The surface this binder covers is a largely nonpolar patch formed by two helices and a neighboring pair of strands, with polar and charged side chains around its rim. It belongs to a PqqD family peptide modification chaperone from Actinomycetes.

Target sequence: MRVLPVPGLTPTVLADGQLELRSDLTGESLRCHPACTAIWIALRQHDGDCAAAAETLARAWETDIETVRSDLDAWVDLLRAAGFVRYWETAETRAPAAPAGPPVARRSGPARRRRPYVPPRP

Starting binder, a 66-residue minibinder: NEFIRELKAFIKFLIKELKEEEEGEEKKSKKSFMSRKELKKLMKFVIEILRENPDALEFALELLAQ

The two are predicted to dock like this:
């Protein structure tokens, strides 16, 4: 599984070690503890490969991979939920109904996450 | 490269923290986000990353020599 920045994300490592993530799409920003900066750098080293990033962190910290992967996954999910990153393996199928089926009107559901991922191109 | 810039900025932060710890009192007039244990953890991570990033390794060595 890969984690990719959304288009227009500007990551900055601040002088106090925090990671600042700023989204041009929403105008929002988030500051993360320096430990999160390490996770971010590990992800960037491995092009968003969560398994490879967790392996690097676990080796460096001499701790079990499952604990590191769990911490990484929790933080990445927070970033995804806030709109700063997206999962590459998460494919949202939006176009094809069954080949013979026309698109049907959908009723709105509570908290329905019916989204195509749509990366805007610069 | 953006990754190298991010890595160098993190290295600069960590080396600054190490020098402040060596020069005496921690927590002078700075916001403390990190314990000594956390600083050691982050330094171990950077050392691991530097093994694969020679430009950043040179940068770190130059900062340590100052």
């Amino acid at each position: 599984m890969r984690v990719l920045p959304v288009p227009g994300l500007t990551p900055t490592v601040l002088a106090d070690g925090q990671l600042e993530l700023r989204s041009d799409l929403t105008g929002e920003s988030l500051r993360c503890h320096p430990a999160c900066t390490a996770i971010w750098i590990a992800l960037r080293q491995h092009d968003g490969d969560c398994a490879a990033a967790a392996e690097t962190l676990a080796r460096a910290w001499e701790t079990d991979i499952e604990t590191v992967r769990s911490d990484l996954d929790a933080w990445v999910d927070l970033l995804r939920a806030a709109g700063f990153v997206r999962y590459w393996e998460t494919a949202e199928t939006r176009a094809p109904a069954a080949p013979a089926g026309p698109p049907v009107a959908r009723r709105s559901g509570p908290a329905r996450r019916r989204r195509p991922y749509v990366p805007p191109r610069p | 490269n953006e990754f190298i810039r991010e890595l160098k900025a993190f290295i600069k932060f960590l080396i600054k923290e190490l020098k402040e710890e060596e020069e005496g009192e921690e927590k002078k007039s700075k916001k403390s986000f990190m314990s000594r244990k956390e600083l050691k953890k982050l330094m171990k991570f950077v050392i691991e990353i530097l093994r694969e990033n020679p430009d950043a390794l040179e940068f770190a060595l130059e900062l340590l020599a100052q």

The binder meets the target with its first helix, its third helix and the loop leading into the third. All structures and binding effects here are computed estimates, which only experiments could confirm. Each trial modifies the parent sequence, meaning the best design so far, and is compared with it.

Trial 1 combines E6D and M34I. In the first helix, binder E6 touches target P11 and V13, hydrogen bonds to W40 and forms a salt bridge with R44. Binder M34, in the loop, rests on target P34. With this pair, the binder ends up with better predicted binding, and the variant becomes the parent sequence. I34 still touches P34, while the shorter D6 keeps only V13. The lost polar bonds are evidently dispensable here, but the contacts do not explain the gain, and neither replacement can be credited alone.

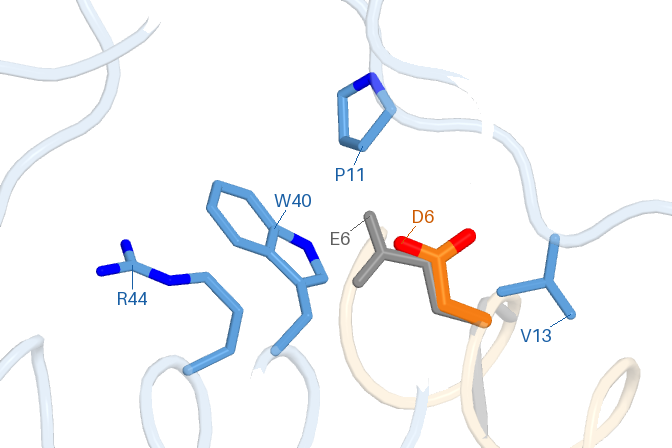
E6D beside target P11, V13, W40 and R44, with the old side chain gray, the new one orange and target residues blue. Only one of the repeated predictions is pictured each time, with dashes for its possible hydrogen bonds; some don't hold up in repeat predictions, and the text doesn't count them.

Trial 2 makes the replacement L42Q in the third helix, where leucine lies against target P34. Applied to this binder, L42Q yields a tighter predicted binder and is carried forward. Glutamine lies against target W61 and hydrogen bonds to it. Its neighbors adjust: binder K44 pairs with target E62 and F45 trades W61 for A60, while K41 loses its backbone bond to W61 and E48 its packing against R59. The site seems to suit a side chain that offers both contact surface and a polar tip.

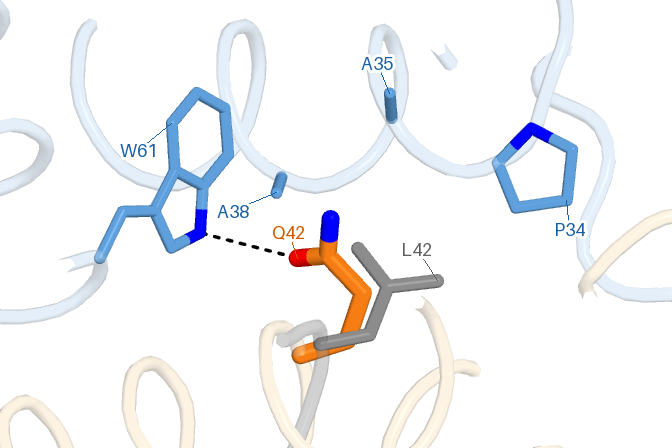
L42Q with target P34, A35, A38 and W61.

Trial 3 is A9D, at a first-helix alanine that touches target V13. The variant's predicted affinity sinks below that of the parent sequence. Aspartate still meets V13, but a contact elsewhere in the parent sequence, between binder E38 and target P122, disappears. A charge beside valine probably sheds water without gaining a polar partner.

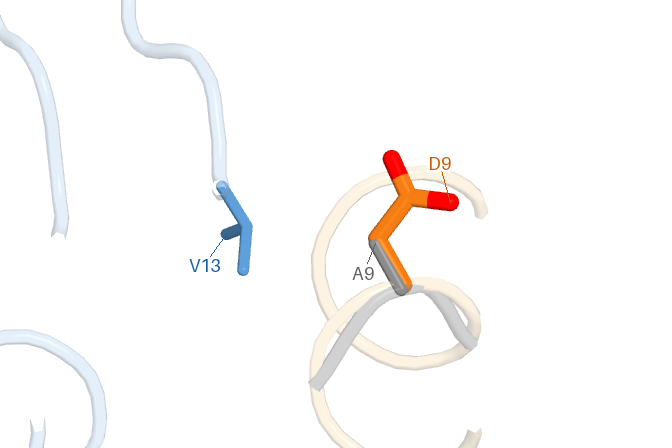
A9D with target V13.

Trial 4 pairs K30T with K31P in the second helix, where neither lysine has a lasting target contact. If we introduce both, what we see in the model is looser binding. The new residues also stay clear of the target, while binder F33 gains target P116 and E38 loses P122. Proline may disturb the helix ahead of the binding loop, although its effect cannot be separated from the threonine's.

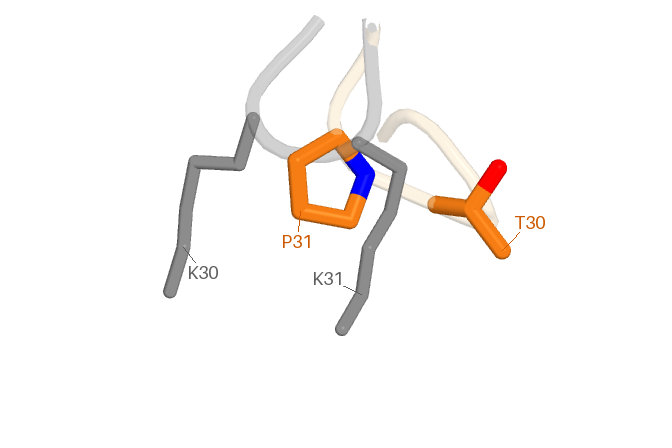
K30T and K31P, with the old binder laid onto the new pose and no target residue near enough to draw.

Trial 5 combines F33G and I49V. Binder F33, in the loop, rests against target D16, Q18 and P34 and makes a backbone hydrogen bond to H33. I49, in the third helix, grazes target Q45 and T56. When binding is examined, the result is a predicted loss relative to the parent sequence. V49 settles against Q45 and binder F45 reaches T56, but G33 holds no stable contact and E38 leaves P122. Losing the ring and loosening the loop is a plausible cause, though this trial alone cannot establish it.

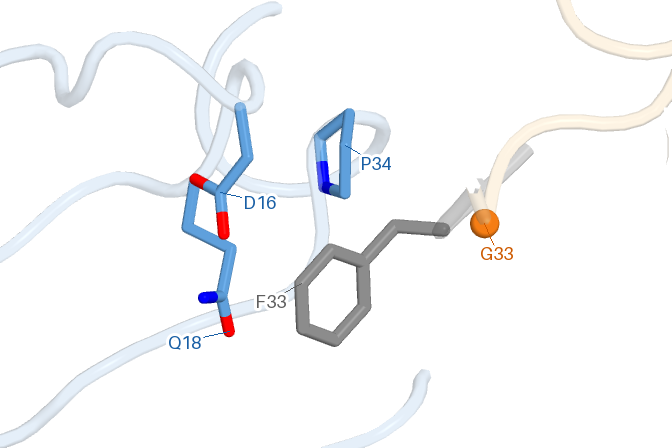
F33G with target D16, Q18 and P34.

Trial 6 tests K16R with E52D. Binder K16, in the first helix, hydrogen bonds to the backbone of target A15, and E52, in the third, to target Q45. As for this pair, the binder is expected to bind about as well as before, so the parent sequence stays. Arginine preserves the bond to A15, whereas the shorter aspartate only brushes Q45. The bond to Q45 may be worth little because water competes for such peripheral groups.

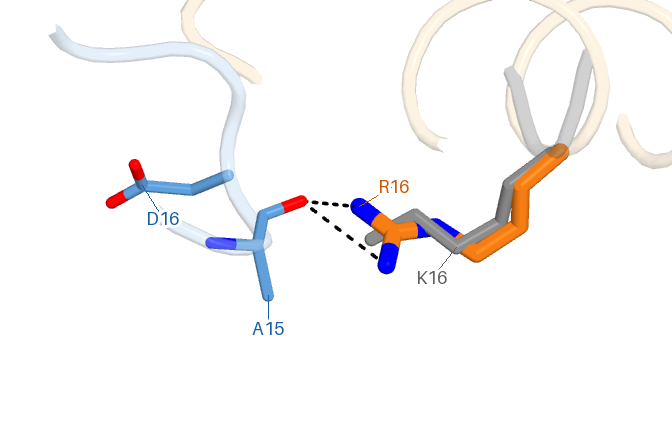
K16R with target A15 and D16.

Trial 7 joins K12P to F33G. Binder K12, in the first helix, has no regular target partner, while F33 covers target D16, Q18 and P34 and bonds to H33. These replacements yield a far looser binder in the prediction. P12 makes no lasting contact and G33 hardly reaches H33. The first helix's contacts shift: F3 loses target I41, D6 gains it, and F10 picks up G17 and P34. Binder Q42 also loses its bond to W61. Proline lacks the backbone NH that a helix needs, so distortion may compound the missing ring.

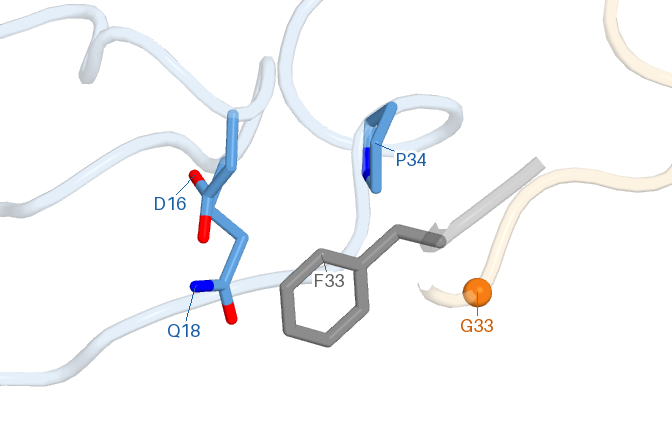
F33G with target D16, Q18 and P34.

Trial 8 introduces F3M and F10Q in the first helix. Binder F3 lies against target I41, R44 and Q45, and F10 sits among V13, T37, A38 and I41. The variant's affinity probably falls far below that of the parent sequence. No reliable bound arrangement emerges, so new contacts cannot be described. Removing both rings and placing an amide in a mostly nonpolar site likely undermines the interface, with each replacement's share unknown.

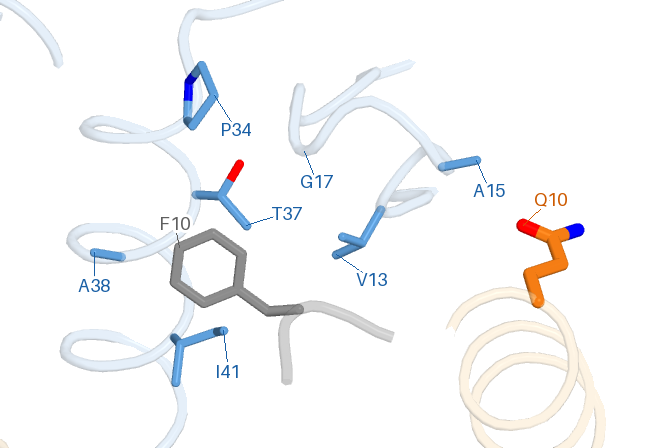
F10Q laid onto the earlier design's pose, with target residues including V13, T37, A38 and I41.

Trial 9 takes I49V alone, shortening the binder isoleucine that skims target Q45 and T56. If we introduce it, we see steady predicted binding, and the parent sequence is retained. V49 contacts Q45 and binder F45 gains T56, as in trial 5. Either branched side chain appears adequate, which points to F33G as the source of that earlier loss.

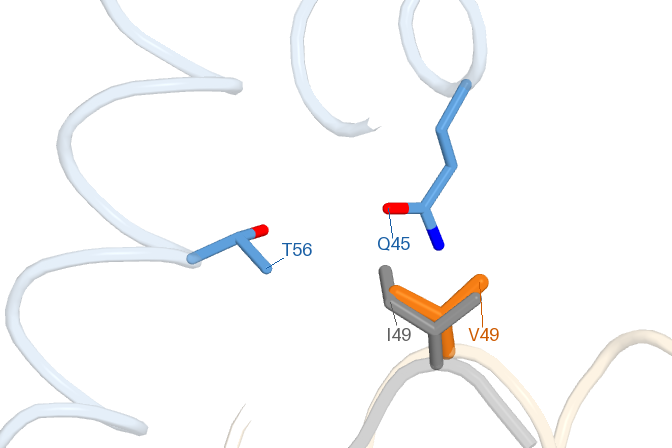
I49V with target Q45 and T56.

Trial 10 isolates K16R, at the binder lysine bonded to the backbone of target A15. The computed result for binding is parity with the parent sequence, which stays in place. Arginine makes the same bond, presumably because both long side chains can donate hydrogen to a carbonyl. Read with trial 6, this suggests that E52D is also roughly neutral.

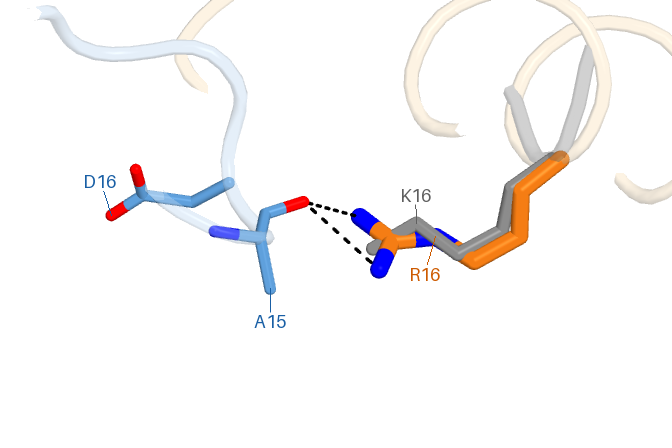
K16R with target A15 and D16.

Trial 11 combines K16Y and Q42F. Binder K16 bonds to target A15, and Q42 both touches and bonds to target W61. With these replacements, the binder ends up binding worse in the model. Y16 finds no stable partner, while F42 spreads over P34, A35 and W61 without a hydrogen bond. Binder K41 regains its backbone bond to W61 and F45 moves from A60 toward T56 and W61, but L7 loses I41. The added packing apparently fails to repay what is lost, though either replacement could be responsible.

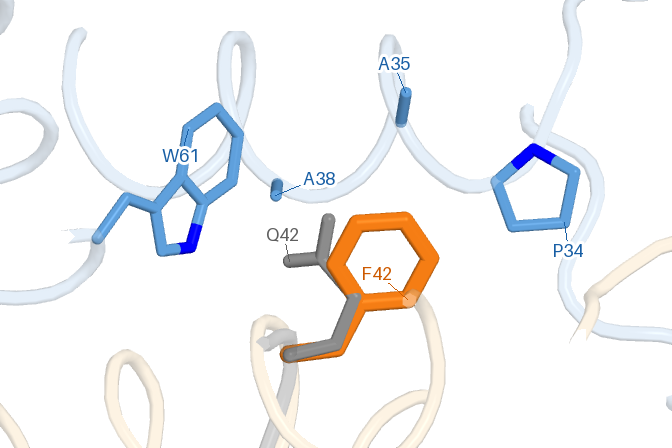
Q42F with target P34, A35, A38 and W61.

Trial 12 is E26N, at a second-helix position with no persistent target contact. Applied to this binder, it yields predicted binding equivalent to the parent sequence's and is not kept. Asparagine likewise stays off the target, so removing this charge probably matters little to the interface.

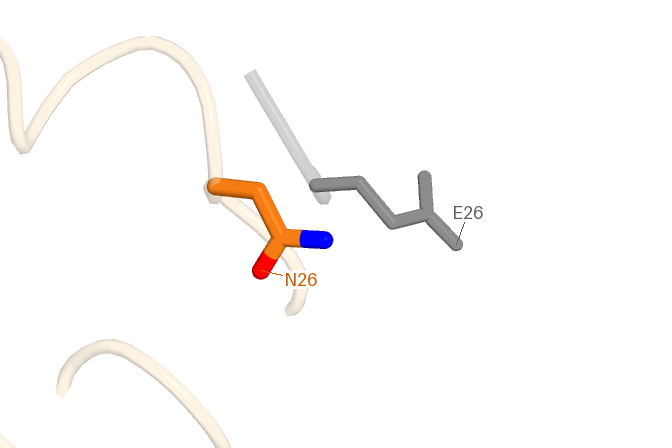
E26N, with no target residue close enough to show.

Trial 13 pairs F10Y with K44E. Binder F10 nestles among target V13, T37, A38 and I41, and K44, in the third helix, forms a salt bridge with target E62. The variant's computed affinity drops far below that of the parent sequence. Tyrosine keeps the ring's contacts and adds a hydrogen bond to the backbone of P34. E44 loses the salt bridge and merely grazes A60, and the bond to W61 passes from binder Q42 to the K41 backbone. Repulsion from E62 and the cost of burying a hydroxyl are both plausible causes.

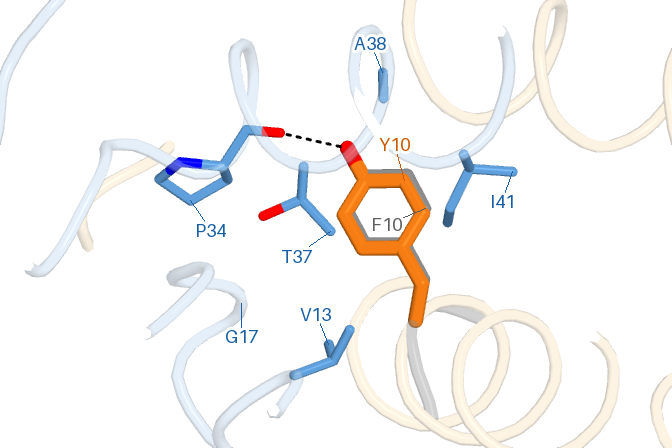
F10Y with target V13, G17, P34, T37, A38 and I41.

Trial 14 makes F33S, replacing the loop residue that covers target D16, Q18 and P34 and bonds to H33. If we introduce it, the model shows looser binding. Serine touches D16 and bonds to its backbone but gives up the other partners, and the E38 contact with P122 and Q42 bond to W61 also go. As with glycine, a small residue seems unable to replace the ring's broad surface.

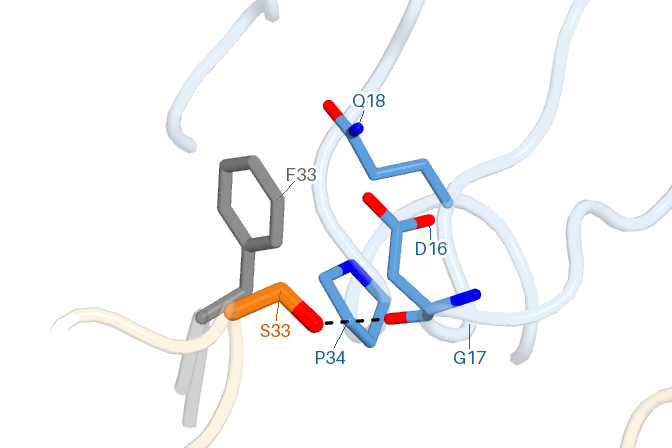
F33S with target D16, G17, Q18 and P34.

Trial 15 is K44L, at the binder lysine paired with target E62. Examining binding gives a predicted loss against the parent sequence. Leucine only brushes A60, and again binder E38 leaves P122 and Q42 loses its bond to W61. Since neither leucine nor glutamate can pair with E62, positive charge is probably what this position supplies.

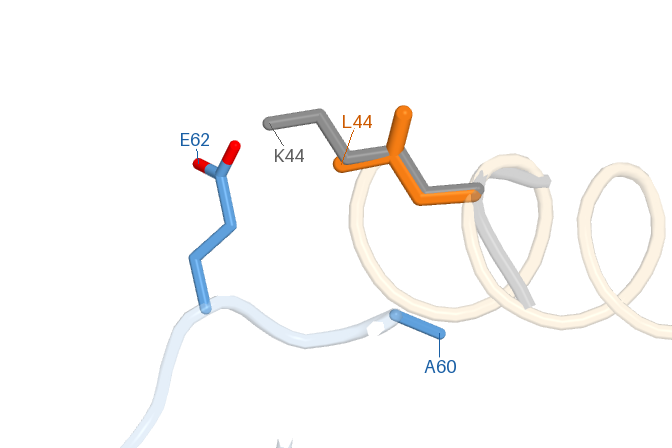
K44L with target A60 and E62.

Trial 16 combines D6F and F45I. Binder D6 touches target V13, while F45, in the third helix, lies among target A38, I41, A42, L57 and A60. As for this pair, the binder ends up with much worse predicted binding. F6 spreads across P11, T12, V13, L19, T37, W40 and I41. I45 gains W61 but loses I41 and A42, and elsewhere binder F13 leaves P34 and Q42 loses its bond to W61. Bulk at position 6 may displace the binder, or isoleucine may underfill the space between the target's helices. A longer list of contacts need not mean a better fit.

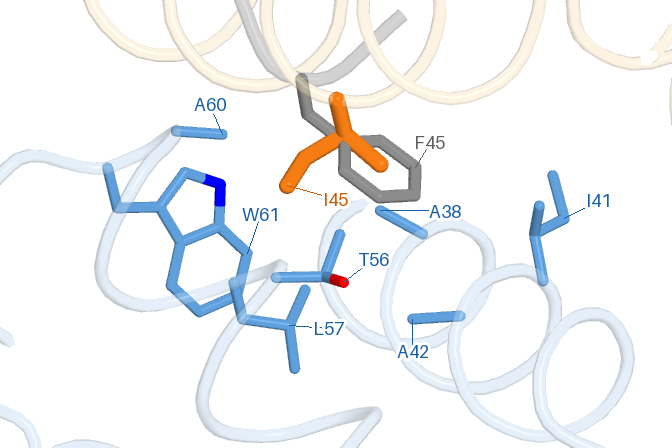
F45I with target residues including A38, I41, A42, L57, A60 and W61.

Trial 17 makes R5K in the first helix, where arginine only just reaches target P11. This replacement yields a looser binder according to the prediction. Lysine keeps the charge but has no lasting target contact. So small a change in contacts does not readily explain the loss.

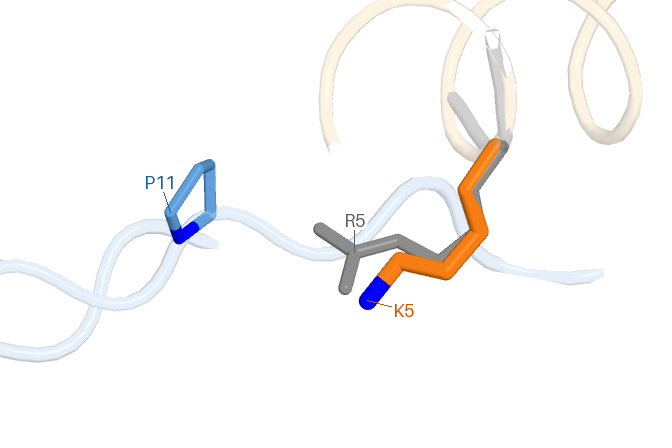
R5K with target P11.

Trial 18 pairs F13A with F33L. Binder F13, in the first helix, rests on target D16, G17 and P34, and F33 adjoins it on D16, Q18 and P34, also bonding to H33. The variant's expected affinity sinks far below that of the parent sequence. A13 only skims the target from L14 to G17, and L33 keeps Q18 and P34 but loses D16 and H33. Among other shifts, binder Q42 loses its bond to W61. The neighboring rings likely cover this surface together, although their separate contributions are unresolved.

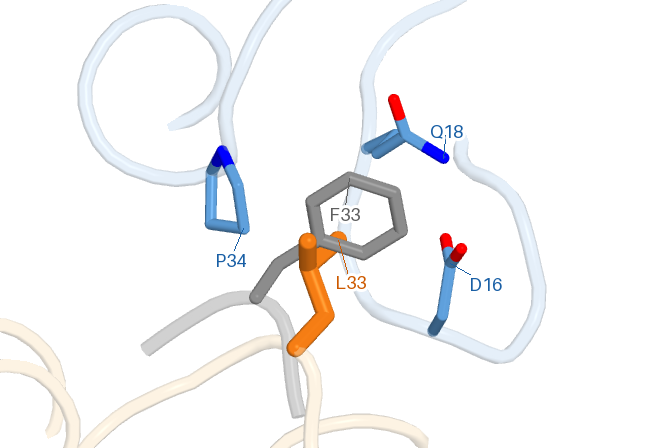
F33L with target D16, Q18 and P34.

The best design is the one from trial 2, carrying E6D, M34I and L42Q. It is predicted to bind far better than the starting binder, and its interface is modelled with confidence.

Final sequence: NEFIRDLKAFIKFLIKELKEEEEGEEKKSKKSFISRKELKKQMKFVIEILRENPDALEFALELLAQ

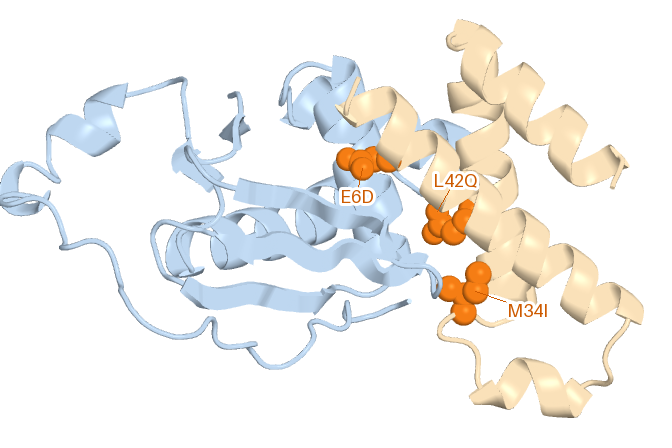
The final complex, with the target pale blue, the binder pale orange and side chains that differ from the start shown as orange spheres.

For this target, the predictions favor a nonpolar, aromatic center. Binder F3, F10 and F45 surround target I41, while F13 and F33 cover the surface around D16 and P34. The case is clearest for F33, since the other rings are changed only in pairs of replacements. Around this center, the predictions favor glutamine at binder position 42 to bond with target W61, lysine at 44 to pair with E62, alanine at 9 against V13, and arginine over lysine at 5. Aspartate at 6 and isoleucine at 34 are supported as a pair. Positions 26, 49 and 52 appear tolerant of modest changes, and 16 accepts lysine or arginine.

The predictions argue against shrinking the aromatic side chains, placing an acid at position 9, removing the positive charge at 44 and, more tentatively, putting proline in a helix or adding bulk simply to make more contact.